User: I want to learn what makes a nanobody better against one target, a BamD-like domain-containing outer membrane lipoprotein from an unclassified Elusimicrobiota bacterium. The sequence may be just one domain of it.
Target sequence: MKKLIVLVLIFGGLWSYASRRFNFSDILAYAKKHQSSSWAPKVVYSVGLVYYQRAEYAKSQEAFTQLLTDYPTGQYTPKALLRLSEVAEETRDFEAARTALSRFFEEYPDHPDIQLAQKRYELVRNH
The starting binder is a 117-residue nanobody, numbered straight along its chain.
Starting design: QVQLQESGGGLVQPGGSLRLSCAASGSISDGDIVGWYRQAPGKQREPVAISLDSRHPSYAEPVKGRFTISRDNAQNKVYLQMNSLKPEDTAVYYCWLLQPGSSSPSWGQGTQVTVSS

Modelled complex:
């Protein structure tokens, strides 16, 4: 038990370190080259999410902006708006956070994540 | 669930004005998000105006400068002032309300606006 726990923590630590060094720019470029493919918006969204989880907010914003540019409508488009509001909140750009959420409410008034969007708005509305 | 009822629609000539009203069956507070949407025959419903709070009204590009969203929380009403109306504004107009903690937004039944000479 103790040896397995230590191995898991070491492997998790090495994986976290290696993942932080990996640059997904080639993956984003490949996805853009194949932007009509059904898999491409999911890959761009996933890259944006990984950068966000690593606190690489500029790269996260770049990925979600690419998604919104290449897919102004689509399955991942409203999710990317929510993620951009989260990126803006983390950088304390509360006007940008409110702007992304405003677009979500305007374009997706019946979206299943509407309550999540409202909870995010409550966090930023008074800043 | 709050119920919404629109009124104030009708027939108006191009260049005319109308004021739509949306009455809520429950309280409207500053924390509520309110909006107006419209649907023309054979078209998808589209946003017209949304008010996150009195500081940040947002308008669809075709109506900017002509329409104004406002609310009267004391009377539980939301308004849409429509000026310089055009035939392209002909649609059914819907009120929309999202309350904190609500499971889903509320929609009104709609009011017809017809702009025709």
């Amino acid at each position: 038990m103790k040896k397995l726990i230590v191995l898991v923590l070491i492997f998790g630590g090495l994986w976290s370190y290696a993942s932080r060094r990996f640059n997904f720019s080639d993956i984003l470029a490949y996805a853009k080259k194949h932007q009509s493919s059904s898999w491409a918006p999911k890959v761009v969204y996933s890259v944006g999410l990984v950068y966000y989880q690593r606190a690489e907010y500029a790269k996260s914003q770049e990925a979600f902006t690419q998604l919104l540019t290449d897919y102004p409508t689509g399955q991942y488009t409203p999710k990317a708006l929510l993620r951009l509001s989260e990126v803006a909140e983390e950088t304390r750009d509360f006007e940008a956070a409110r702007t992304a959420l405003s677009r979500f409410f305007e374009e997706y008034p019946d979206h299943p994540d509407i309550q999540l969007a409202q909870k995010r708005y409550e966090l930023v509305r008074n800043h | 669930q709050v119920q919404l009822q629109e009124s104030g629609g009708g027939l108006v000539q191009p260049g005319g004005s109308l004021r739509l009203s949306c009455a809520a069956s429950g309280s409207i507070s500053d924390g509520d998000i309110v909006g107006w949407y419209r649907q023309a025959p054979g078209k998808q419903r589209e946003p017209v105006a949304i008010s996150l709070d009195s500081r940040h009204p947002s308008y669809a590009e075709p109506v900017k400068g002509r329409f104004t969203i406002s609310r009267d929380n004391a009377q539980n009403k939301v308004y849409l002032q429509m000026n310089s109306l055009k035939p392209e504004d002909t649609a059914v107009y819907y009120c929309w309300l999202l309350q904190p903690g609500s499971s889903s937004p509320s929609w009104g039944q709609g009011t017809q606006v017809t702009v025709s000479s």
How does it sit?

Model: It sits on helices and loops in the later part of the target. From CDR1, the binder's Asp30 makes a backbone hydrogen bond to target Arg125, and Ile33 lies against target Phe105. In CDR2, Ile50 rests on target Glu106, Leu52 covers target Ser102, Phe105 and Tyr121, Asp53 hydrogen-bonds to target Tyr121, and Ser58 to target Glu106. In CDR3, Trp96 and Leu98 both meet target Phe105, and Ser103 adds a backbone hydrogen bond to target Gln115. Framework residues join in: Tyr37, Pro47 and Trp107 make contacts, and Arg45 forms a salt bridge with target Asp110. Every structure and every verdict on binding here is computed; nobody has measured any of it.

User: Start with L98H. In the parent, Leu98 in CDR3 touches target Phe105, Ile114 and Gln118, and its backbone hydrogen-bonds to Gln118. Pick the right word for the variant's predicted binding: stronger or weaker?

Model: Neither; the prediction has them about equal, so the parent stays as it was. His98 keeps Ile114 and Gln118 and hydrogen-bonds to Gln118, but loses Phe105. Nearby, the binder's Gly31 and Gly101 gain backbone hydrogen bonds to target Gln118 and Gln115. Polar contacts may be making up for the lost nonpolar one.

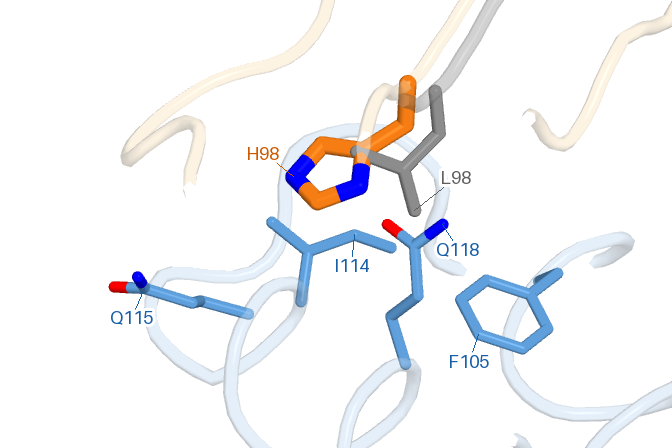
Close-up of L98H, with the old side chain in gray, the new one in orange, and target Phe105, Ile114, Gln115 and Gln118 in blue. Here and below, any dashes link polar atoms that lie close in one sampled model; the text follows the consensus of the predictions, so the two can differ.

User: Next, Y59N. Tyr59, at the end of CDR2, has no lasting contact with the target in the parent. Which is predicted to bind more tightly, the variant or the parent?

Model: The parent does, so Tyr59 stays. Asn59 only grazes target Glu106, and the changes are mostly elsewhere. The binder's Asp53 gains a salt bridge with target Arg125, but Trp96 loses target Pro109 and Leu98 loses its backbone hydrogen bond to Gln118. Swapping a large aromatic residue for a small polar one may disturb the binder's own packing, and so its neighbors.

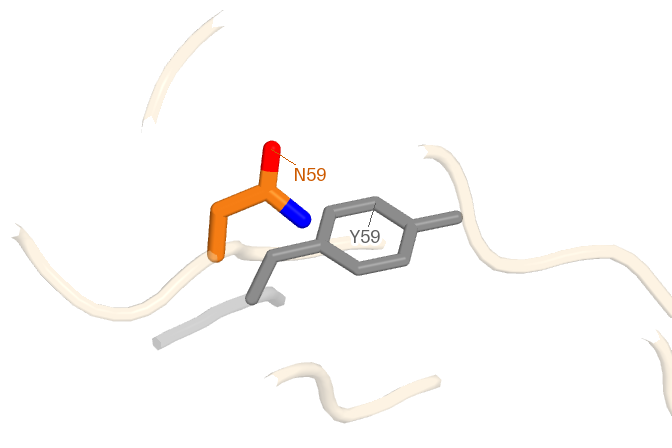
Close-up of Y59N, where no target residue is close enough to be drawn.

User: Now W96K. Trp96 in CDR3 lies against target Phe105 and Pro109. What is this mutation predicted to do to the strength of the complex?

Model: It weakens it by a large margin, and Trp96 is kept. The model can't settle on a trustworthy placement for this variant, so there are no new contacts to read. A likely reason is that lysine, charged and not aromatic, is a poor substitute for a broad ring against Phe105 and Pro109.

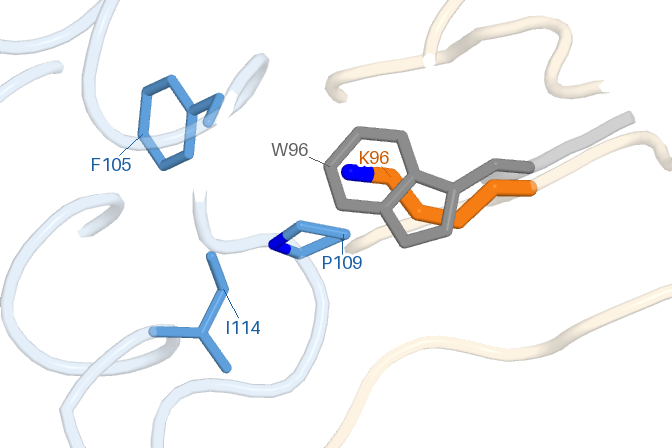
Close-up of W96K, with target Phe105, Pro109 and Ile114.

User: Take I33S in CDR1. Ile33 rests on target Phe105. Would you call the variant's predicted binding stronger or weaker?

Model: Neither; the two come out about equal, and the parent is unchanged. Ser33 gives up the contact with Phe105 and hydrogen-bonds to target Gln118 instead. The binder's Arg55 also gains a hydrogen bond to target Asn126, while Asp30 loses its backbone bond to Arg125. The new polar contacts may offset the lost nonpolar one.

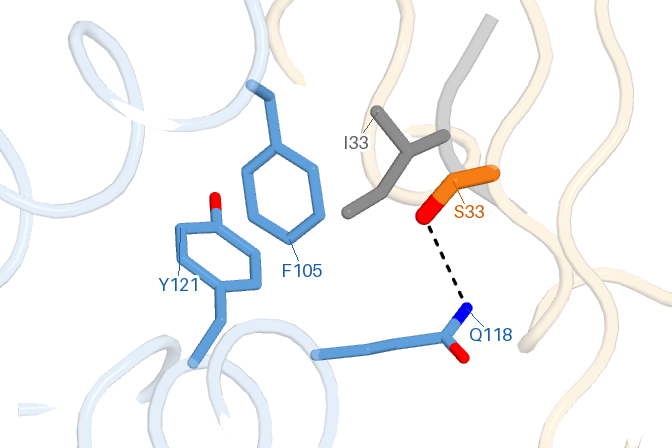
Close-up of I33S, with target Phe105, Gln118 and Tyr121.

User: What about S58T in CDR2? Ser58 hydrogen-bonds to target Glu106. Compare the variant with the parent: which is predicted to hold the target more tightly?

Model: The S58T variant, so it becomes the new parent. Thr58 makes the same hydrogen bond to Glu106, so the listed contacts don't explain the gain. Threonine keeps the hydroxyl and adds a methyl group, which may fill a little more space.

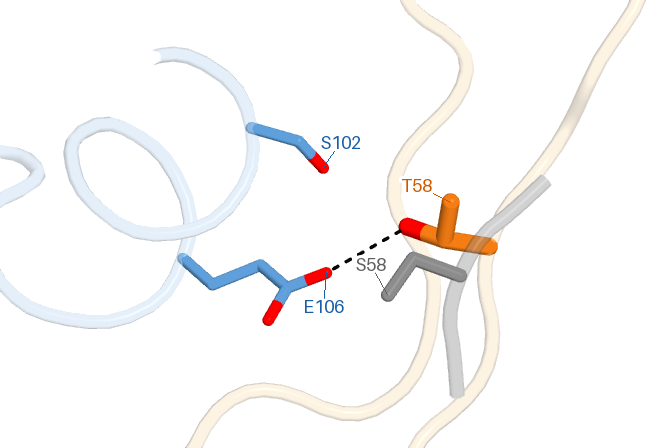
Close-up of S58T, with target Ser102 and Glu106.

User: With Thr58 in place, try I33V. In this parent, Ile33 touches target Phe105 and Gln118. What does the mutation do to the predicted strength of the complex?

Model: It weakens it, so Ile33 stays. Val33 loses Phe105 and keeps only a marginal contact with Gln118. Valine is smaller than isoleucine and, unlike the serine tried here earlier, has no polar group to form a hydrogen bond in return. That could be why serine held level and valine did not.

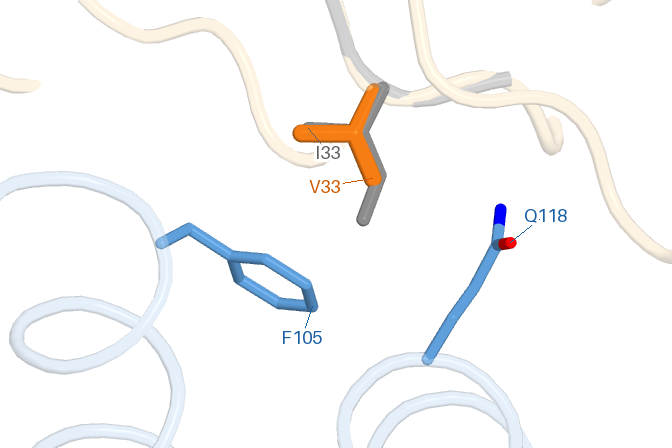
Close-up of I33V, with target Phe105 and Gln118.

User: Consider H56R in CDR2. His56 has no lasting contact with the target. Is the variant's binding predicted to be stronger or weaker?

Model: Stronger, and Arg56 is carried forward alongside Thr58. Its side chain lies along target Arg98 and hydrogen-bonds to the backbone of target Arg125, while the binder's Asp53 gains a salt bridge with Arg125. Two positive charges close together should count against the change, so the longer side chain's new contacts probably outweigh that cost.

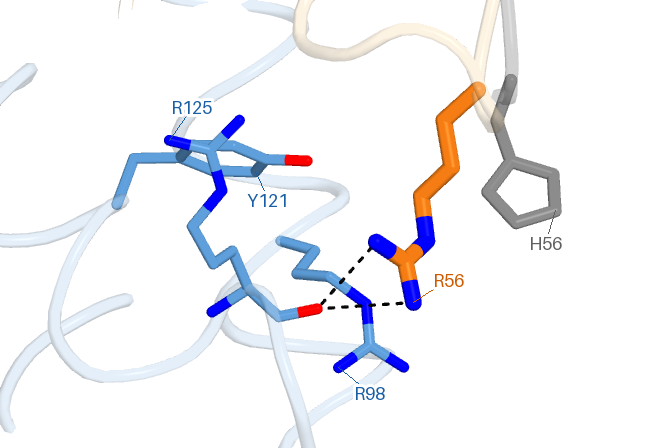
Close-up of H56R, with target Arg98, Tyr121 and Arg125.

User: Now P105L, late in CDR3. Pro105 lightly touches target Pro109, Asp110 and Ile114. Which is predicted to bind better, the variant or the parent?

Model: The parent, by a wide margin, so Pro105 stays. The model gives no dependable placement for the variant, which leaves no contacts to compare. Leucine is nonpolar too, so lost greasiness is not an obvious cause. Its different size and shape may not suit this spot, but the contacts can't confirm that.

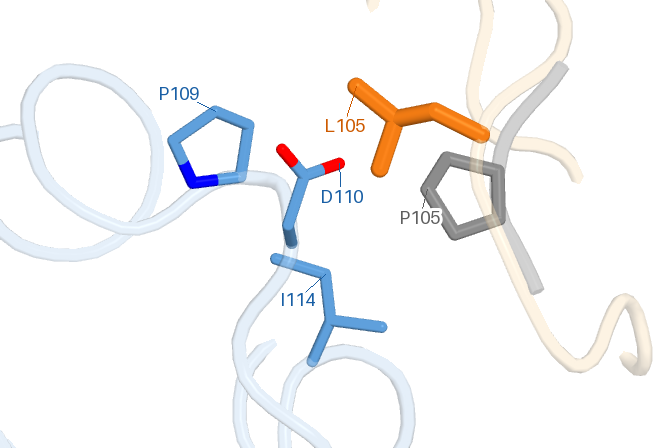
Close-up of P105L, with target Pro109, Asp110 and Ile114.

User: How about S102A in CDR3? The binder's Ser102 bonds to target Gln115 twice, once through its backbone and once through its side chain. What is the predicted effect on the strength of the complex?

Model: Nothing notable, and the parent keeps Ser102. Ala102 retains the backbone hydrogen bond to Gln115 and loses the one from the side chain. The surviving backbone bond may be enough here, making the hydroxyl dispensable.

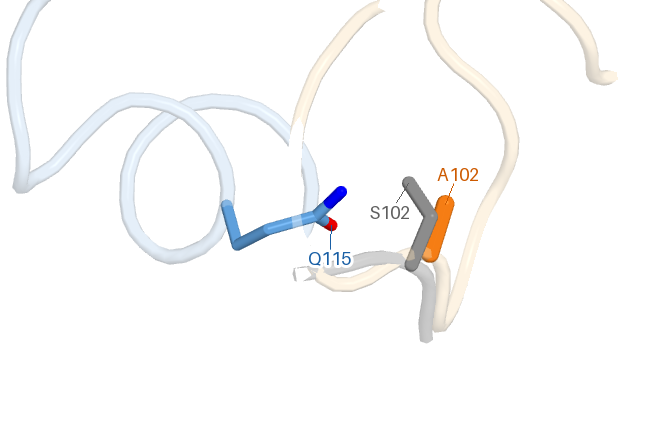
Close-up of S102A, with target Gln115.

User: Look at P57T, between Arg56 and Thr58 in CDR2. Pro57 doesn't touch the target in any lasting way. Stronger or weaker predicted binding for the variant?

Model: Stronger, so Thr57 joins Arg56 and Thr58 in the parent. The contacts don't explain it: Thr57 makes no lasting contact either, and the salt bridge between the binder's Asp53 and target Arg125 disappears. Any benefit may come through the loop itself, but that is a guess.

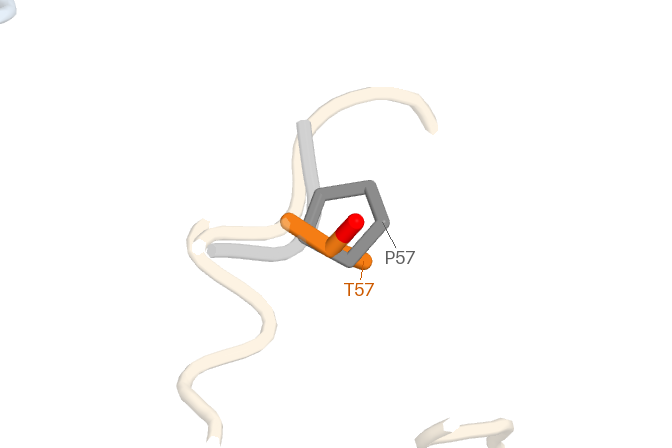
Close-up of P57T, where no target residue is close enough to be drawn.

User: Return to position 56 with R56D. Arg56 lies along target Arg98 despite the matching charge, and hydrogen-bonds to the backbone of target Arg125. Which comes out ahead in the prediction, variant or parent?

Model: The parent, so Arg56 remains. Asp56 only skims target Arg98 and Tyr121, and the hydrogen bond to Arg125's backbone is gone. So is the backbone bond from the binder's Gly101 to target Gln115. A negative charge near Arg98 looks favorable on paper, but the shorter aspartate seems to give up too much contact.

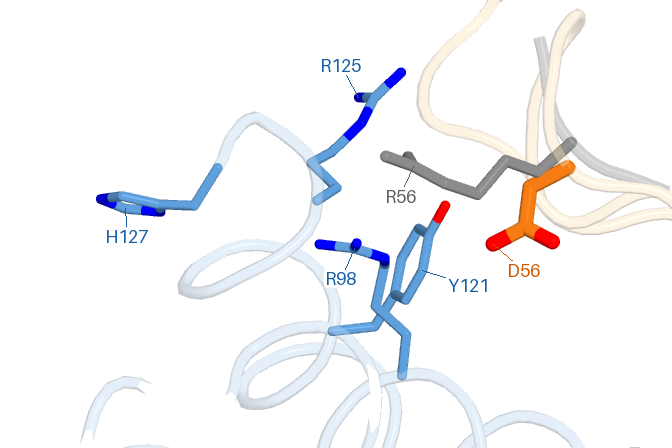
Close-up of R56D, with target Arg98, Tyr121, Arg125 and His127.

User: Next is G101S in CDR3. Gly101 makes a backbone hydrogen bond to target Gln115. What does the mutation do to the computed strength of the complex?

Model: Nothing notable, so Gly101 stays. Ser101 has no lasting contact with the target, and the backbone bond is no longer seen. That bond probably contributes little by itself, perhaps because neighboring residues also reach Gln115.

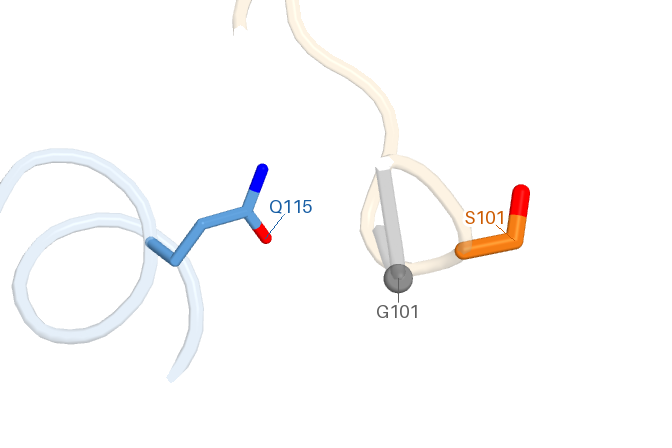
Close-up of G101S, with target Gln115.

User: Now D53L in CDR2. Asp53 hydrogen-bonds to target Tyr121 and rests against it. Should we expect stronger or weaker binding from the variant?

Model: Much weaker, according to the prediction, and Asp53 is kept. Leu53 shifts to target Arg125 and loses Tyr121. The binder's Leu52 loses target Ser102, and Arg56 trades its bond to Arg125's backbone for a salt bridge with target Glu95. Leucine's side chain can't form hydrogen bonds, which probably explains part of the loss.

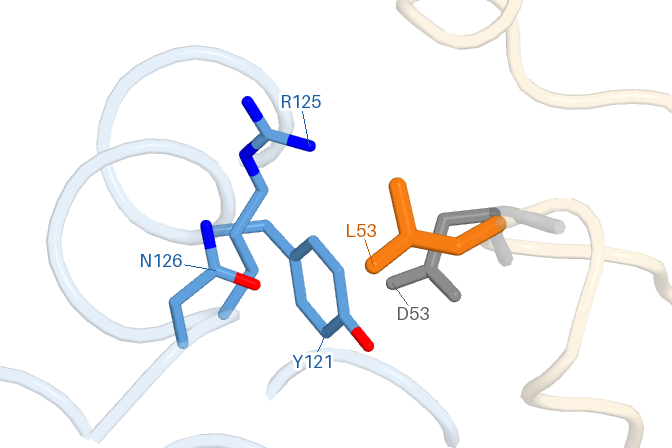
Close-up of D53L, with target Tyr121, Arg125 and Asn126.

User: Back to position 96 with W96T. In the current parent, Trp96 touches target Phe105, Pro109 and Ile114, and its side chain hydrogen-bonds to Pro109's backbone. Which is predicted to bind more tightly?

Model: The parent, by a large margin, so Trp96 stays again. Thr96 keeps no lasting contact with the target, and the binder's Trp107 loses its contact with target Asp110. Threonine is uncharged, so charge alone can't explain both failures at this position. What lysine and threonine both lack is a large aromatic surface.

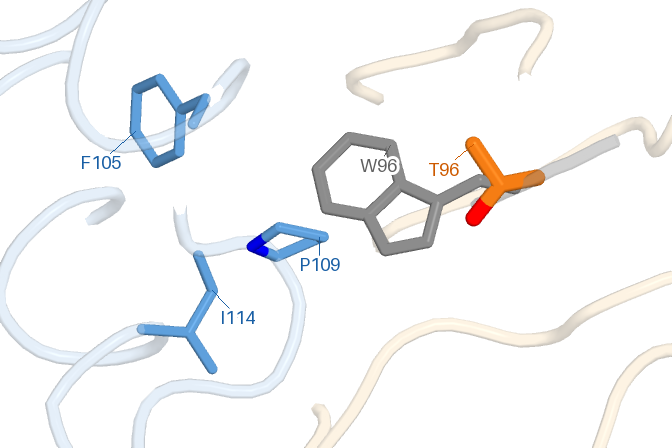
Close-up of W96T, with target Phe105, Pro109 and Ile114.

User: What about G31S in CDR1? Gly31 makes a backbone hydrogen bond to target Gln118. How does the mutation change the predicted strength of the complex?

Model: It does nothing notable, and the parent keeps Gly31. Ser31 makes the same backbone hydrogen bond to Gln118. The added side chain brings no lasting contact of its own, which fits the even result.

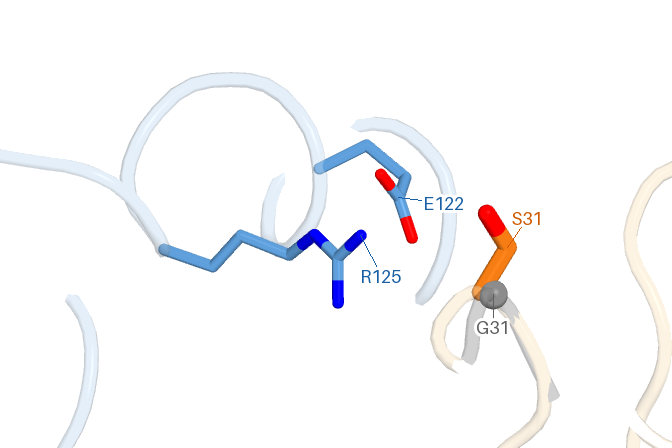
Close-up of G31S, with target Glu122 and Arg125.

User: Try position 101 again, this time with G101T. As before, Gly101 offers a backbone hydrogen bond to target Gln115. Is the variant predicted to bind more strongly or more weakly?

Model: Neither; they are about equal, and Gly101 stays. Thr101 loses the backbone bond and gains no lasting contact, just as serine did. Both results suggest that this position tolerates small polar side chains without profiting from them.

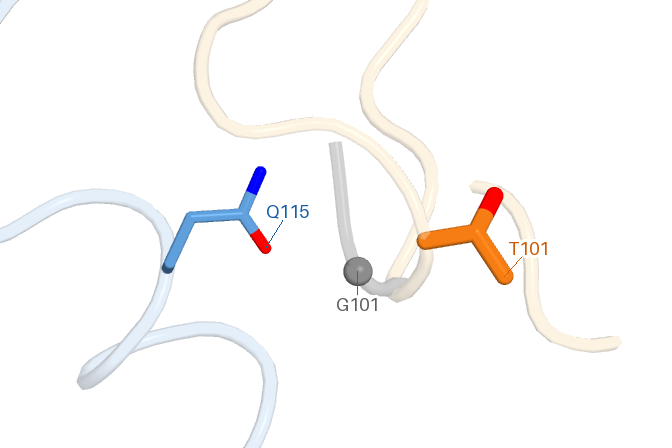
Close-up of G101T, with target Gln115.

User: Now T58A, at a position that has already changed once. Thr58 hydrogen-bonds to target Glu106. Compare the variant with the parent: which has the tighter predicted grip?

Model: The parent, by far, so Thr58 stays. The model finds no reliable placement for the alanine variant, so its contacts can't be read. Serine and threonine both carry a hydroxyl that can bond to Glu106, and alanine does not. That missing polar group is the likeliest reason.

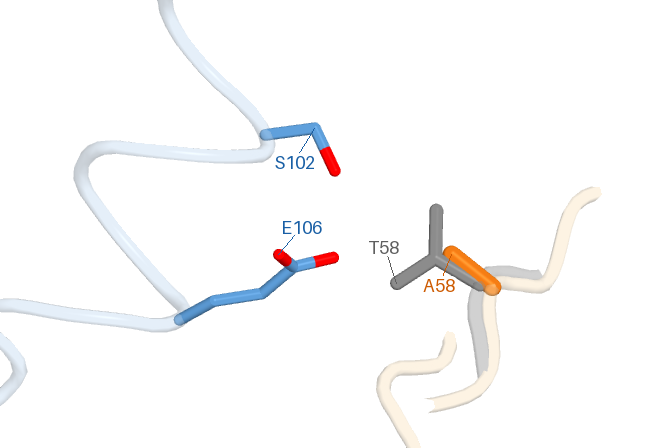
Close-up of T58A, with the variant laid onto the earlier design's pose, showing target Ser102 and Glu106.

User: And S54D in CDR2? Ser54 has no lasting contact with the target. What would this mutation do to the predicted strength of the complex?

Model: Nothing notable, so Ser54 stays. Asp54 makes only a marginal contact with target Arg125. The charges are opposite, but the contact is probably too slight to matter.

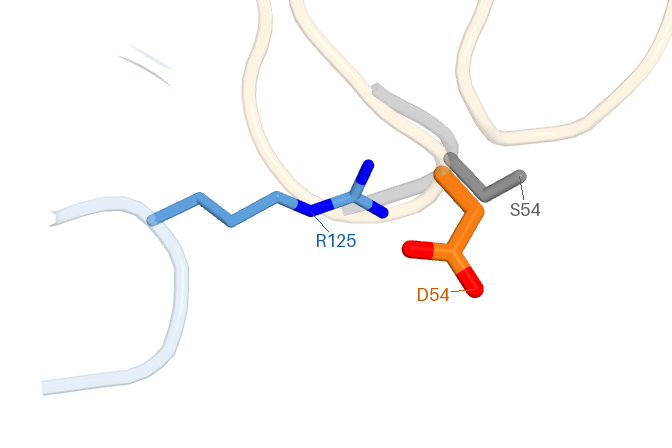
Close-up of S54D, with target Arg125.

User: Where does that leave the design?

Model: The overall best is the parent carrying H56R/P57T/S58T, three neighboring mutations in CDR2. It is predicted to bind far better than the starting design.
Final design: QVQLQESGGGLVQPGGSLRLSCAASGSISDGDIVGWYRQAPGKQREPVAISLDSRRTTYAEPVKGRFTISRDNAQNKVYLQMNSLKPEDTAVYYCWLLQPGSSSPSWGQGTQVTVSS

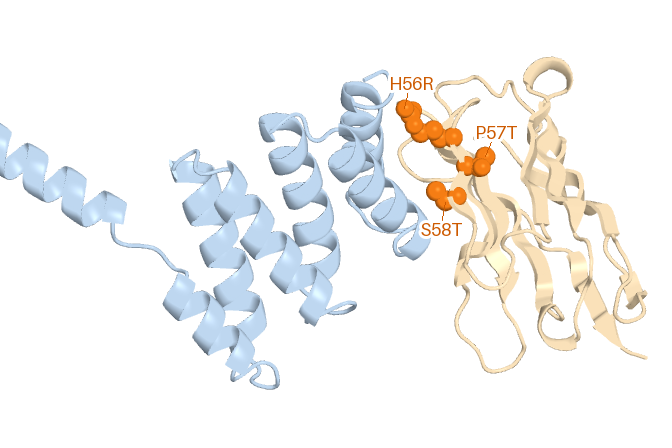
The whole final complex, with the target in pale blue, the binder in pale orange, and the side chains that differ from the start as orange spheres.

User: So what does this target want from a binder?

Model: The predictions favor a large aromatic residue at binder position 96, set against target Phe105 and Pro109; lysine and threonine both fail badly there. At position 58 they favor a hydroxyl facing target Glu106, with threonine ahead of serine and alanine far behind. Position 53 wants aspartate, which can hydrogen-bond to target Tyr121; leucine costs a great deal.

Position 56 favors a long arginine that reaches the backbone of target Arg125, even with Arg98 close by. Histidine and aspartate each rank below it. Threonine beats proline at position 57, for reasons the contacts don't show. Proline at 105 and tyrosine at 59 are best left alone, though each was tested with only one replacement.

Position 33 accepts isoleucine, or serine with its hydrogen bond to target Gln118, but not valine. That serine result comes from the starting design, as does the finding that histidine matches leucine at 98. Positions 31, 54, 101 and 102 tolerate the small changes tried, without reward. Tyr37, Arg45, Leu52 and Trp107 also touch the target, but none was varied, so their importance remains open.

Above all, avoid removing the aromatic surface at 96 or the polar groups at 53 and 58. A new charge near an opposite one isn't enough by itself: aspartate gained nothing at 54 and lost ground at 56.